The target is a bacterial DUF4279 domain-containing protein.

Target sequence: MQQSEELLEDRTLERATGPERVRATFRIYHPDLEPELLTALLEITPSIAWRGGEDSYGWRKRPGFKAPSGGWLLSSRTVMRGNNASAHIDWLLDQLAGKANMIKDLQNRGFMIDVVVGWHATSWNTTPALSPDLMRRLAKLNLPIWFDVYLFGSEEREIS

Starting binder sequence: MSRRERLLRMALAKLRRRGVDDPDAKEELVDAVEEGRDDDVAEIVAHAEVDNKIRQWKARQERR

This is the structural model for those sequences.
């Protein structure tokens, strides 16, 4: 490997914009979660849901992996294309329109609820842009949000 | 290092930094990367963090 390649990779990173992939997921967890009841209460079909104790691990059925809690997930991963994080979050919040009181009630009953944004990028010079309006919408729904970032570009030296 | 190996290393490092010692999560991460399910890696890590918090909460309740 040559030091010139590291410098060229830095120049290439300056031209990269946006993530390669982004998704936003609304998540509800609780040890006693009943998927069918949440689906009926929210009037939303989840992307995936499970009960505590099921052979499940997050996004898939998994024999031998006993889930410590039930979960109910709604994700942009199956319905949105493109790499604009705000668009993915907007879509998700549109699905949750009118559900603020129900979300707060669930949180008061001990349900863990948040939004996670997966961010896969080849450039460290990319960031999501969150408008004040988007932040107000999240706050009105009482939704914490966090970004789970994976950056390949700044560490992408060819290592064969 | 291949992209697959980098992805796995980053995911495992995230679990270590967050104090998540979850053998099921590690096994699922390895399987996801080997099966080419790169889309699942971030979600596995995010899921493992919640599972860890729930396990810790349950453990504290039983010590009381």
């Amino acid at each position: 490997m040559q030091q010139s390649e590291e410098l060229l990779e830095d120049r290439t990173l300056e031209r990269a914009t946006g993530p390669e992939r982004v998704r936003a997921t609304f998540r509800i967890y609780h040890p006693d979660l009943e998927p069918e009841l949440l689906t009926a209460l929210l009037e939303i079909t989840p992307s995936i849901a499970w009960r505590g104790g099921e052979d499940s691990y997050g996004w898939r059925k998994r024999p031998g992996f006993k889930a410590p809690s039930g979960g109910w997930l709604l994700s942009s991963r199956t319905v949105m294309r493109g790499n604009n994080a705000s668009a993915h979050i907007d879509w998700l919040l549109d699905q949750l329109a009118g559900k603020a009181n129900m979300i707060k009630d669930l949180q008061n009953r001990g349900f863990m609820i948040d939004v996670v944004v997966g961010w896969h990028a080849t450039s460290w010079n990319t960031t999501p842009a969150l408008s004040p309006d988007l932040m107000r919408r999240l706050a009105k729904l009482n939704l914490p949000i966090w970004f789970d970032v994976y950056l390949f570009g700044s560490e992408e030296r060819e290592i064969s | 290092m291949s992209r697959r190996e980098r992805l796995l290393r980053m995911a495992l490092a995230k679990l270590r930094r967050r104090g998540v010692d979850d053998p099921d999560a590690k096994e699922e991460l390895v399987d996801a990367v080997e099966e080419g399910r790169d889309d699942d890696v971030a979600e596995i890590v995010a899921h493992a963090e919640v599972d860890n918090k729930i396990r810790q909460w349950k453990a504290r309740q039983e010590r009381r």

All structures and effects described here come from computation, and none has been measured in an experiment.

The first mutant of the binder is E28K+D39N+A46K. Originally, E28 pairs with target R60 and R62, D39 with target R21 and R23, and A46 lies against target W146 while hydrogen bonding through its backbone to target R27. Computed binding goes down sharply, and no reliable complex emerges. Removing acids and adding lysines beside so many arginines probably creates repulsion. The starting design remains the reference, the best design so far, on which each mutant is built.

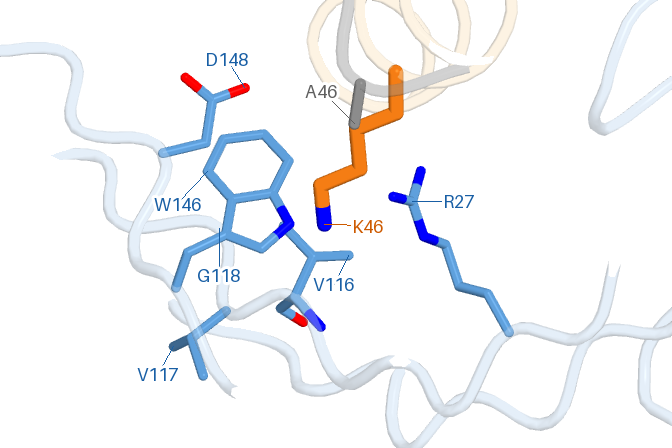
A46K, laid onto the earlier design's pose near target R27, W146 and D148, with the old side chain gray, the new one orange and target residues blue. Only one of the repeated predictions is pictured each time, with dashes for its possible hydrogen bonds; the text counts only contacts that most of the models share.

R37Y replaces a loop arginine that rests against target R60 despite their like charges. The mutant is probably a poorer predicted binder and is set aside. The tyrosine only grazes R60, and binder V41 leaves target Y150, so lost packing may outweigh any relief of repulsion.

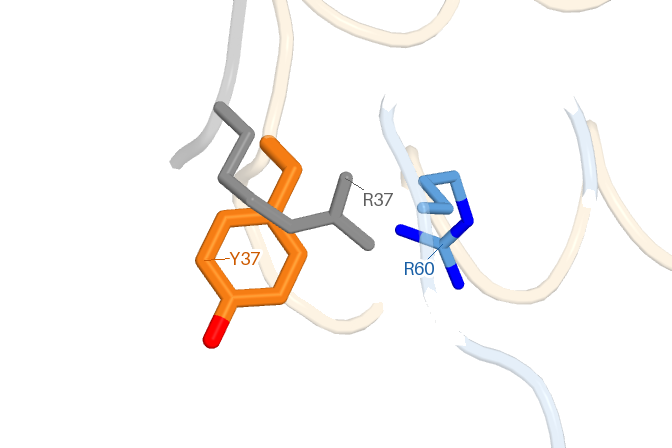
R37Y beside target R60.

In L7V+A48Q+V50R, the original L7 sits on target Y150 and F152, A48 brushes target Y57, and V50 covers target Y29 and M112. Computed binding falls steeply, leaving no trustworthy pose. Shortening one hydrophobic contact and placing a charge in another could each be responsible.

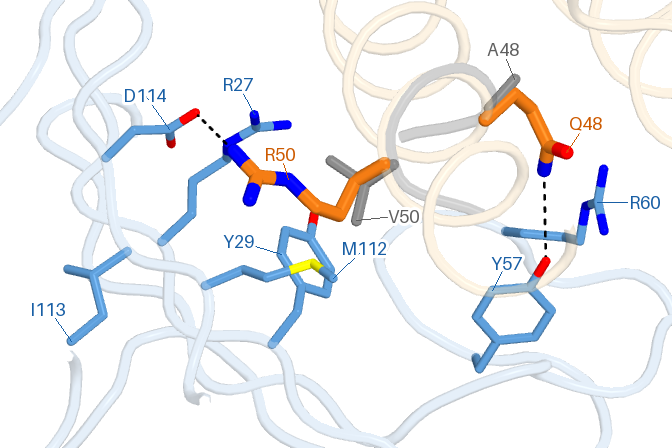
V50R and A48Q near target Y29, Y57 and M112.

R18I+D24L+E28Y alters an arginine at the edge of target W146, an aspartate against target F65, and the glutamate paired with target R60 and R62. This is a poorer predicted binder. I18 finds no lasting partner, while L24 and Y28 both lie against target Y57 and R62. The added packing apparently does not compensate for the loss of acidic groups near a basic loop.

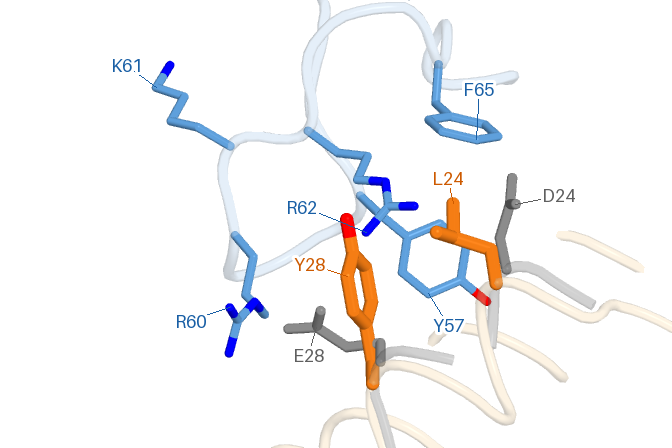
E28Y and D24L among target Y57, R60, R62 and F65.

Next comes K14Q+D38E+V41A. K14 pairs with target D148 and hydrogen bonds to the backbone of target V149, D38 skims target H120, and V41 meets target Y150. Computed binding is essentially unchanged, so the reference stays. Q14 and A41 largely withdraw, but E38 forms a salt bridge with target R21, which may offset the losses.

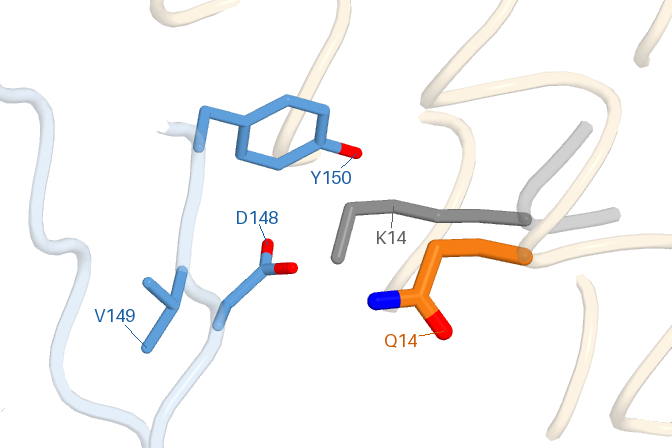
K14Q beside target D148, V149 and Y150.

R6Q+E43D+W57A changes an arginine lightly touching target F152, a glutamate engaging target W59 and R77, and a tryptophan with no stable contact. Computed binding goes up, and this mutant becomes the reference. Q6 lies on F152 and hydrogen bonds to the backbone of target G153. The shorter D43 pairs with target R23 as well as R77, while A57 remains out of contact. Either new polar interaction could contribute, but their effects cannot be separated.

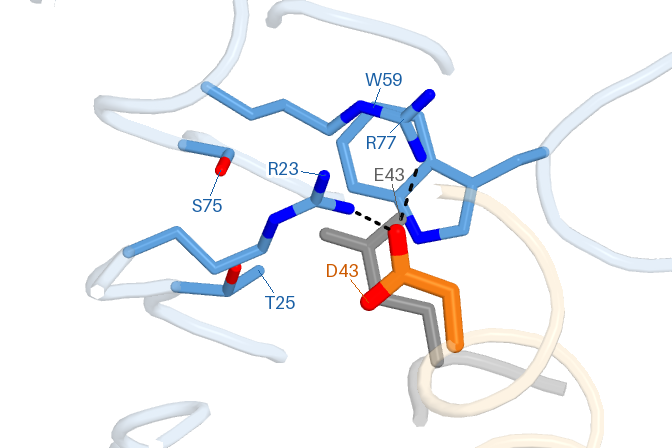
E43D among target R23, W59 and R77.

A46M enlarges the alanine beside target R27 and W146. Computed binding holds steady, and the mutation is not retained. Methionine reaches target V116, W146 and D148, but the backbone hydrogen bond to R27 is gone, suggesting an even trade.

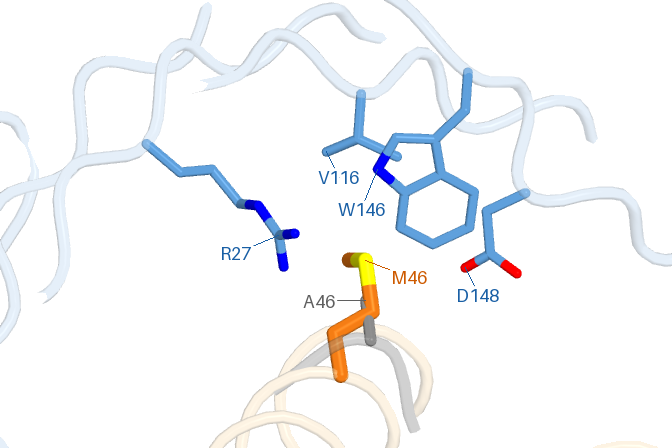
A46M near target R27, V116, W146 and D148.

In D22P+E28Y+H47R, D22 starts out hydrogen bonded to target Y57 and E28 paired with target R60 and R62. H47 nestles among target Y29, W50 and Y57, hydrogen bonding to Y29 and the backbone of target G58. The result is a poorer predicted binder. P22 loses contact, Y28 offers only packing, and R47 trades the histidine's hydrogen bonds for a bond to the backbone of target S69. The shift toward positive charge probably suits this surface badly.

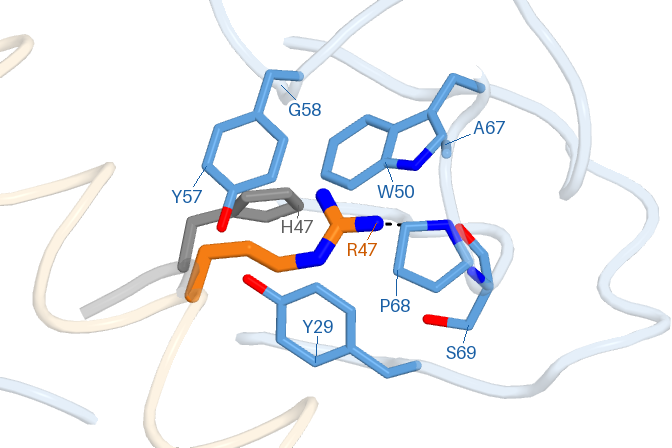
H47R among target Y29, W50, Y57 and S69.

D24P+D39S+V50I affects residues that touch target Y57 and F65, R21 and R23, and Y29 and M112, respectively. Computed binding goes down. I50 keeps the valine's partners and P24 still meets F65, but S39 exchanges the R21 salt bridge for a hydrogen bond to target R77. Both the lost charges and a proline in the second helix are plausible causes.

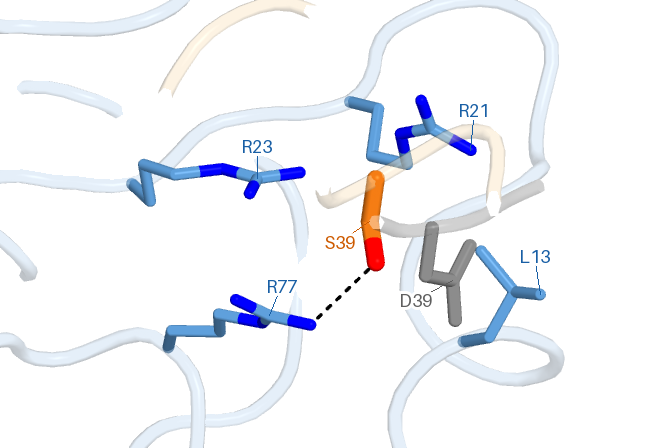
D39S near target R21, R23 and R77.

M10P replaces a methionine in the first helix that spans target Y150, L151 and F152. Computed binding drops a long way. Proline reaches only Y150 and cannot donate a helical backbone hydrogen bond, so it probably both uncovers the hydrophobic patch and distorts the helix.

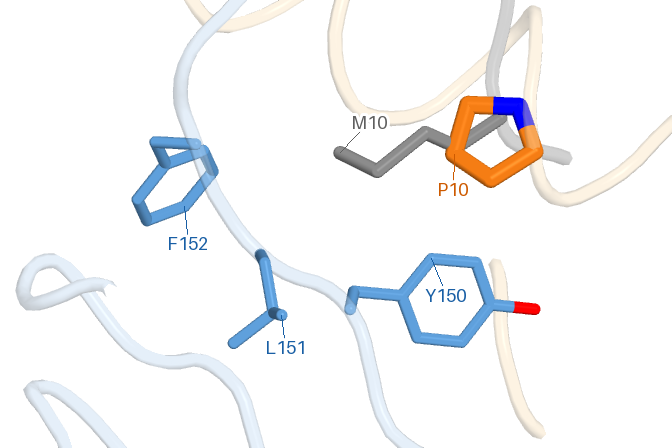
M10P against target Y150, L151 and F152.

E28T tests by itself the glutamate paired with target R60 and R62. Computed binding stays level, and the reference stands. Threonine merely touches R60, but binder D24 takes up a salt bridge with it. Neighboring acids seem able to cover for E28, so its loss alone is unlikely to explain the earlier declines.

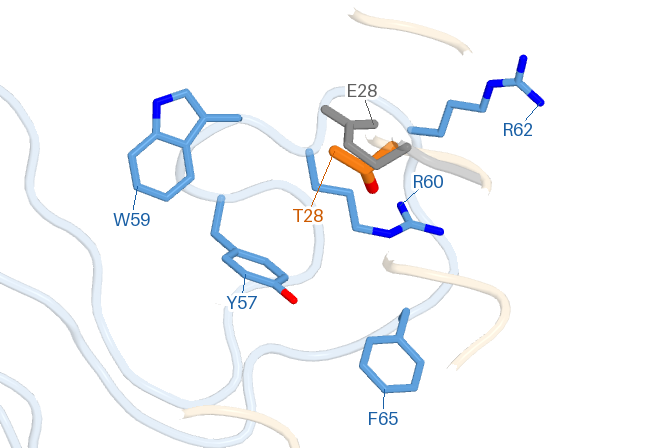
E28T near target R60 and R62.

D22L+D40Y+H47T replaces the aspartate bonded to target Y57, the aspartate paired with target R77, and the histidine beside target Y29 and W50. It is a much poorer predicted binder. L22 makes no lasting contact, Y40 lies on target W59 and hydrogen bonds to R77, and T47 preserves the bond to Y29. Losing acids may again matter, although a branched threonine could also strain the helix.

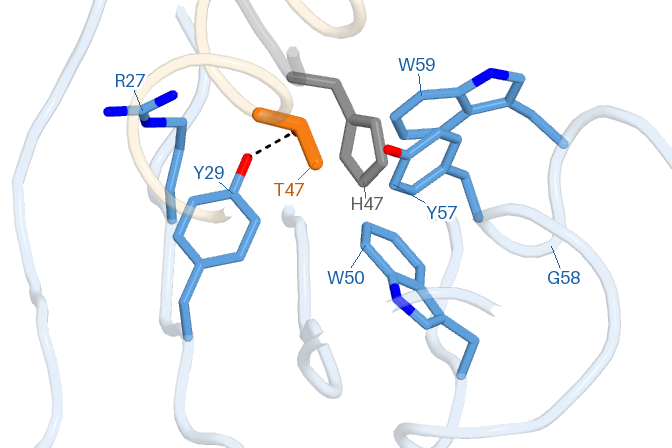
H47T among target Y29, W50, Y57 and W59.

In R37S+D39N+A48E, the old residues contact target R60, target R21 and R23, and, faintly, target Y57. Computed binding goes down heavily. S37 disengages, N39 hydrogen bonds to R23 but lacks the R21 salt bridge, and E48 pairs with R60. Every mutant lacking binder D39 has fared worse, which implicates that acid, although other mutations always accompany its loss.

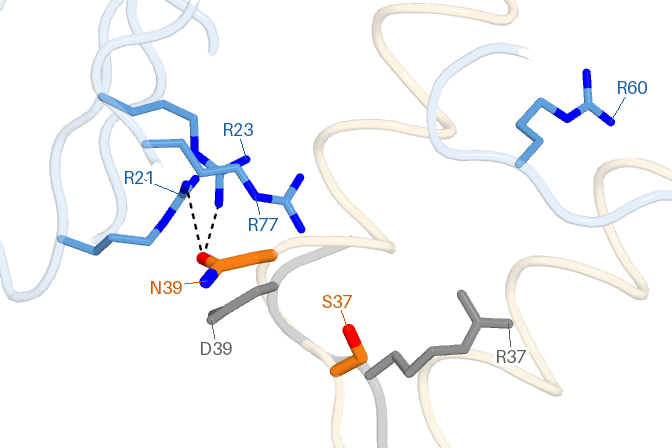
D39N and R37S near target R21, R23 and R60.

D31Y swaps out an aspartate paired with target R62. Computed binding hardly moves, and the aspartate is kept. The tyrosine ring lies against R62, perhaps substituting for the salt bridge.

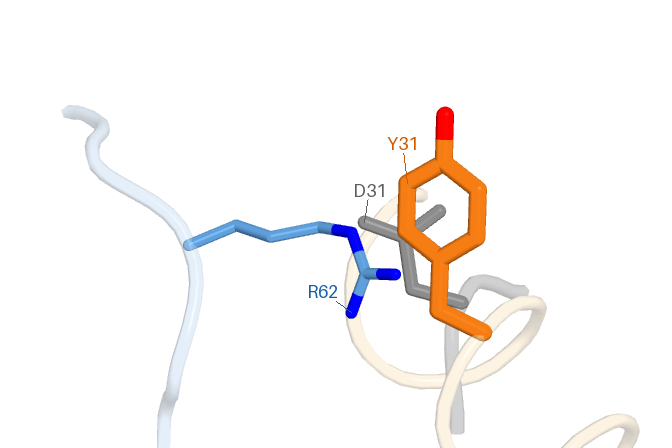
D31Y beside target R62.

K14R+E27D+E49W involves the lysine paired with target D148, a glutamate touching target R62 and F65, and a glutamate at the fringe of target W146. The mutant is a far poorer predicted binder. R14 keeps the lysine's interactions and adds a hydrogen bond to target Y150, D27 scarcely reaches R62, and W49 finds no partner. The weakened R62 contact may contribute, but the contacts do not account for so large a drop.

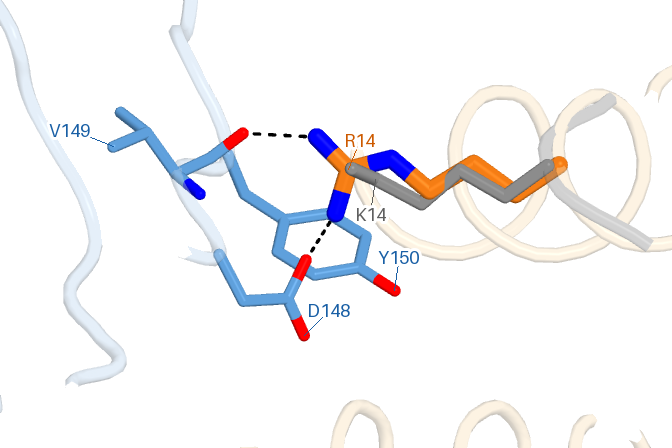
K14R beside target D148, V149 and Y150.

H47N changes only the histidine set among target Y29, W50, Y57 and G58. Computed binding goes up, making this the new reference. Asparagine retains the Y29 hydrogen bond and the W50 contact while releasing Y57 and G58. Nearby, binder D22 pairs with target R60, and binder E28 hydrogen bonds to the backbone of target K61. A compact amide may let this target loop settle better, but similar shifts occur in mutants that gain nothing, so the explanation is tentative.

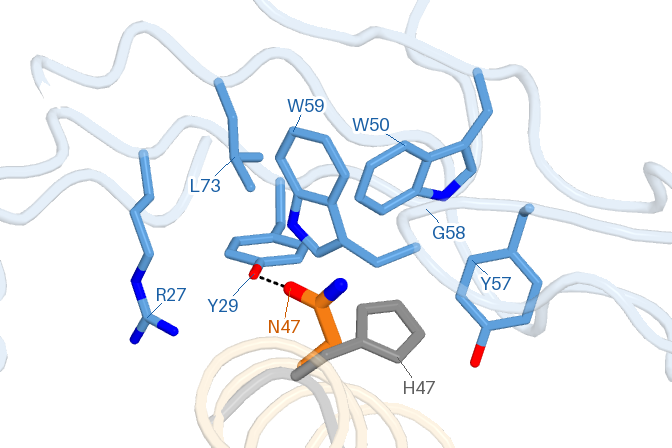
H47N among target Y29, W50, Y57 and G58.

R55L replaces an arginine that just brushes target F65 and P68. Computed binding shows no real change, and the reference is kept. Leucine rests on P68, but this peripheral contact seems to add little.

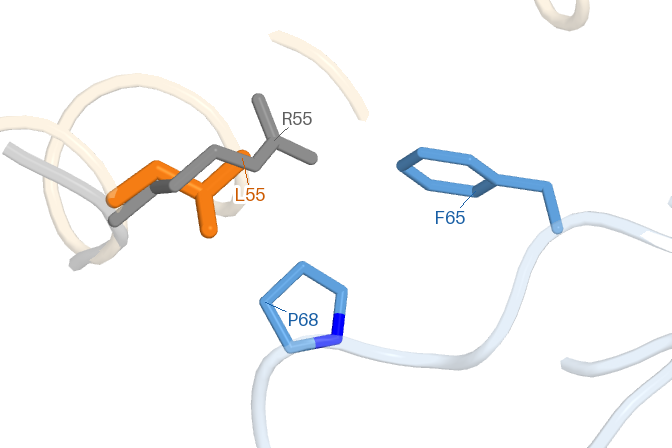
R55L near target F65 and P68.

D51E lengthens an aspartate that hydrogen bonds to target Y57 and touches target P68. Computed binding is about the same, so the mutation is not adopted. Glutamate keeps both contacts and adds a salt bridge to target R60, which may be worth little because binder D22 already pairs with that arginine.

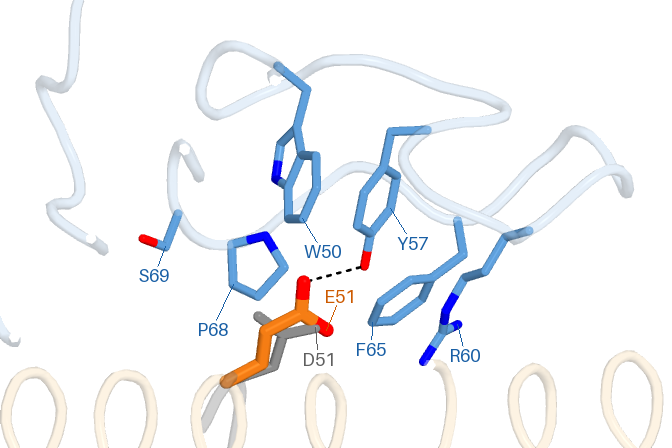
D51E among target Y57, R60 and P68.

The best design is therefore R6Q+E43D+H47N+W57A, a far better predicted binder than the starting design, with a confidently modelled interface.

Final binder sequence: MSRREQLLRMALAKLRRRGVDDPDAKEELVDAVEEGRDDDVADIVANAEVDNKIRQAKARQERR

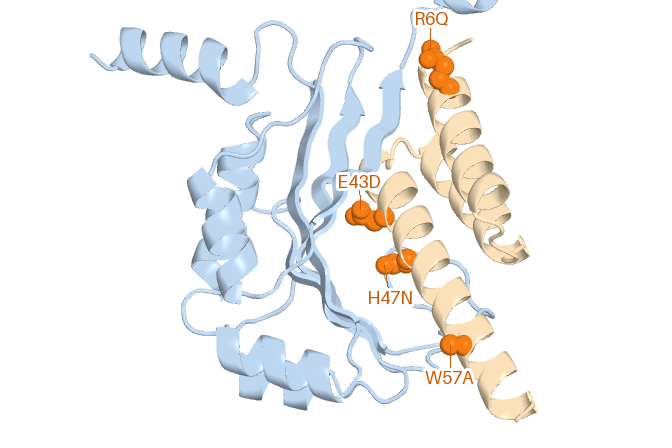
The final complex, with the target pale blue, the binder pale orange and the side chains that differ from the start shown as orange spheres.

The predictions favor a binder that combines hydrophobic packing with acids facing the target's arginines. On the first helix, L7 and M10 cover target Y150 and F152, with Q6 bonding to the adjacent backbone. On the third, D39, D40 and D43 meet target R21, R23 and R77, and a modest hydrophobic residue at position 50 covers target Y29 and M112. Position 47 does best with a small amide that hydrogen bonds to Y29, although the failure of the threonine-containing mutant cautions against relying on that bond alone.

Acids around binder positions 22 to 31 complement target R60 and R62, but E28 and D31 are individually replaceable. Extra contacts at binder positions 46, 51 and 55 bring no predicted gain. The changes to avoid are proline within the first helix, removal of several acids together, and, less certainly, loss of D39 or new positive charges at positions 46, 47 and 50.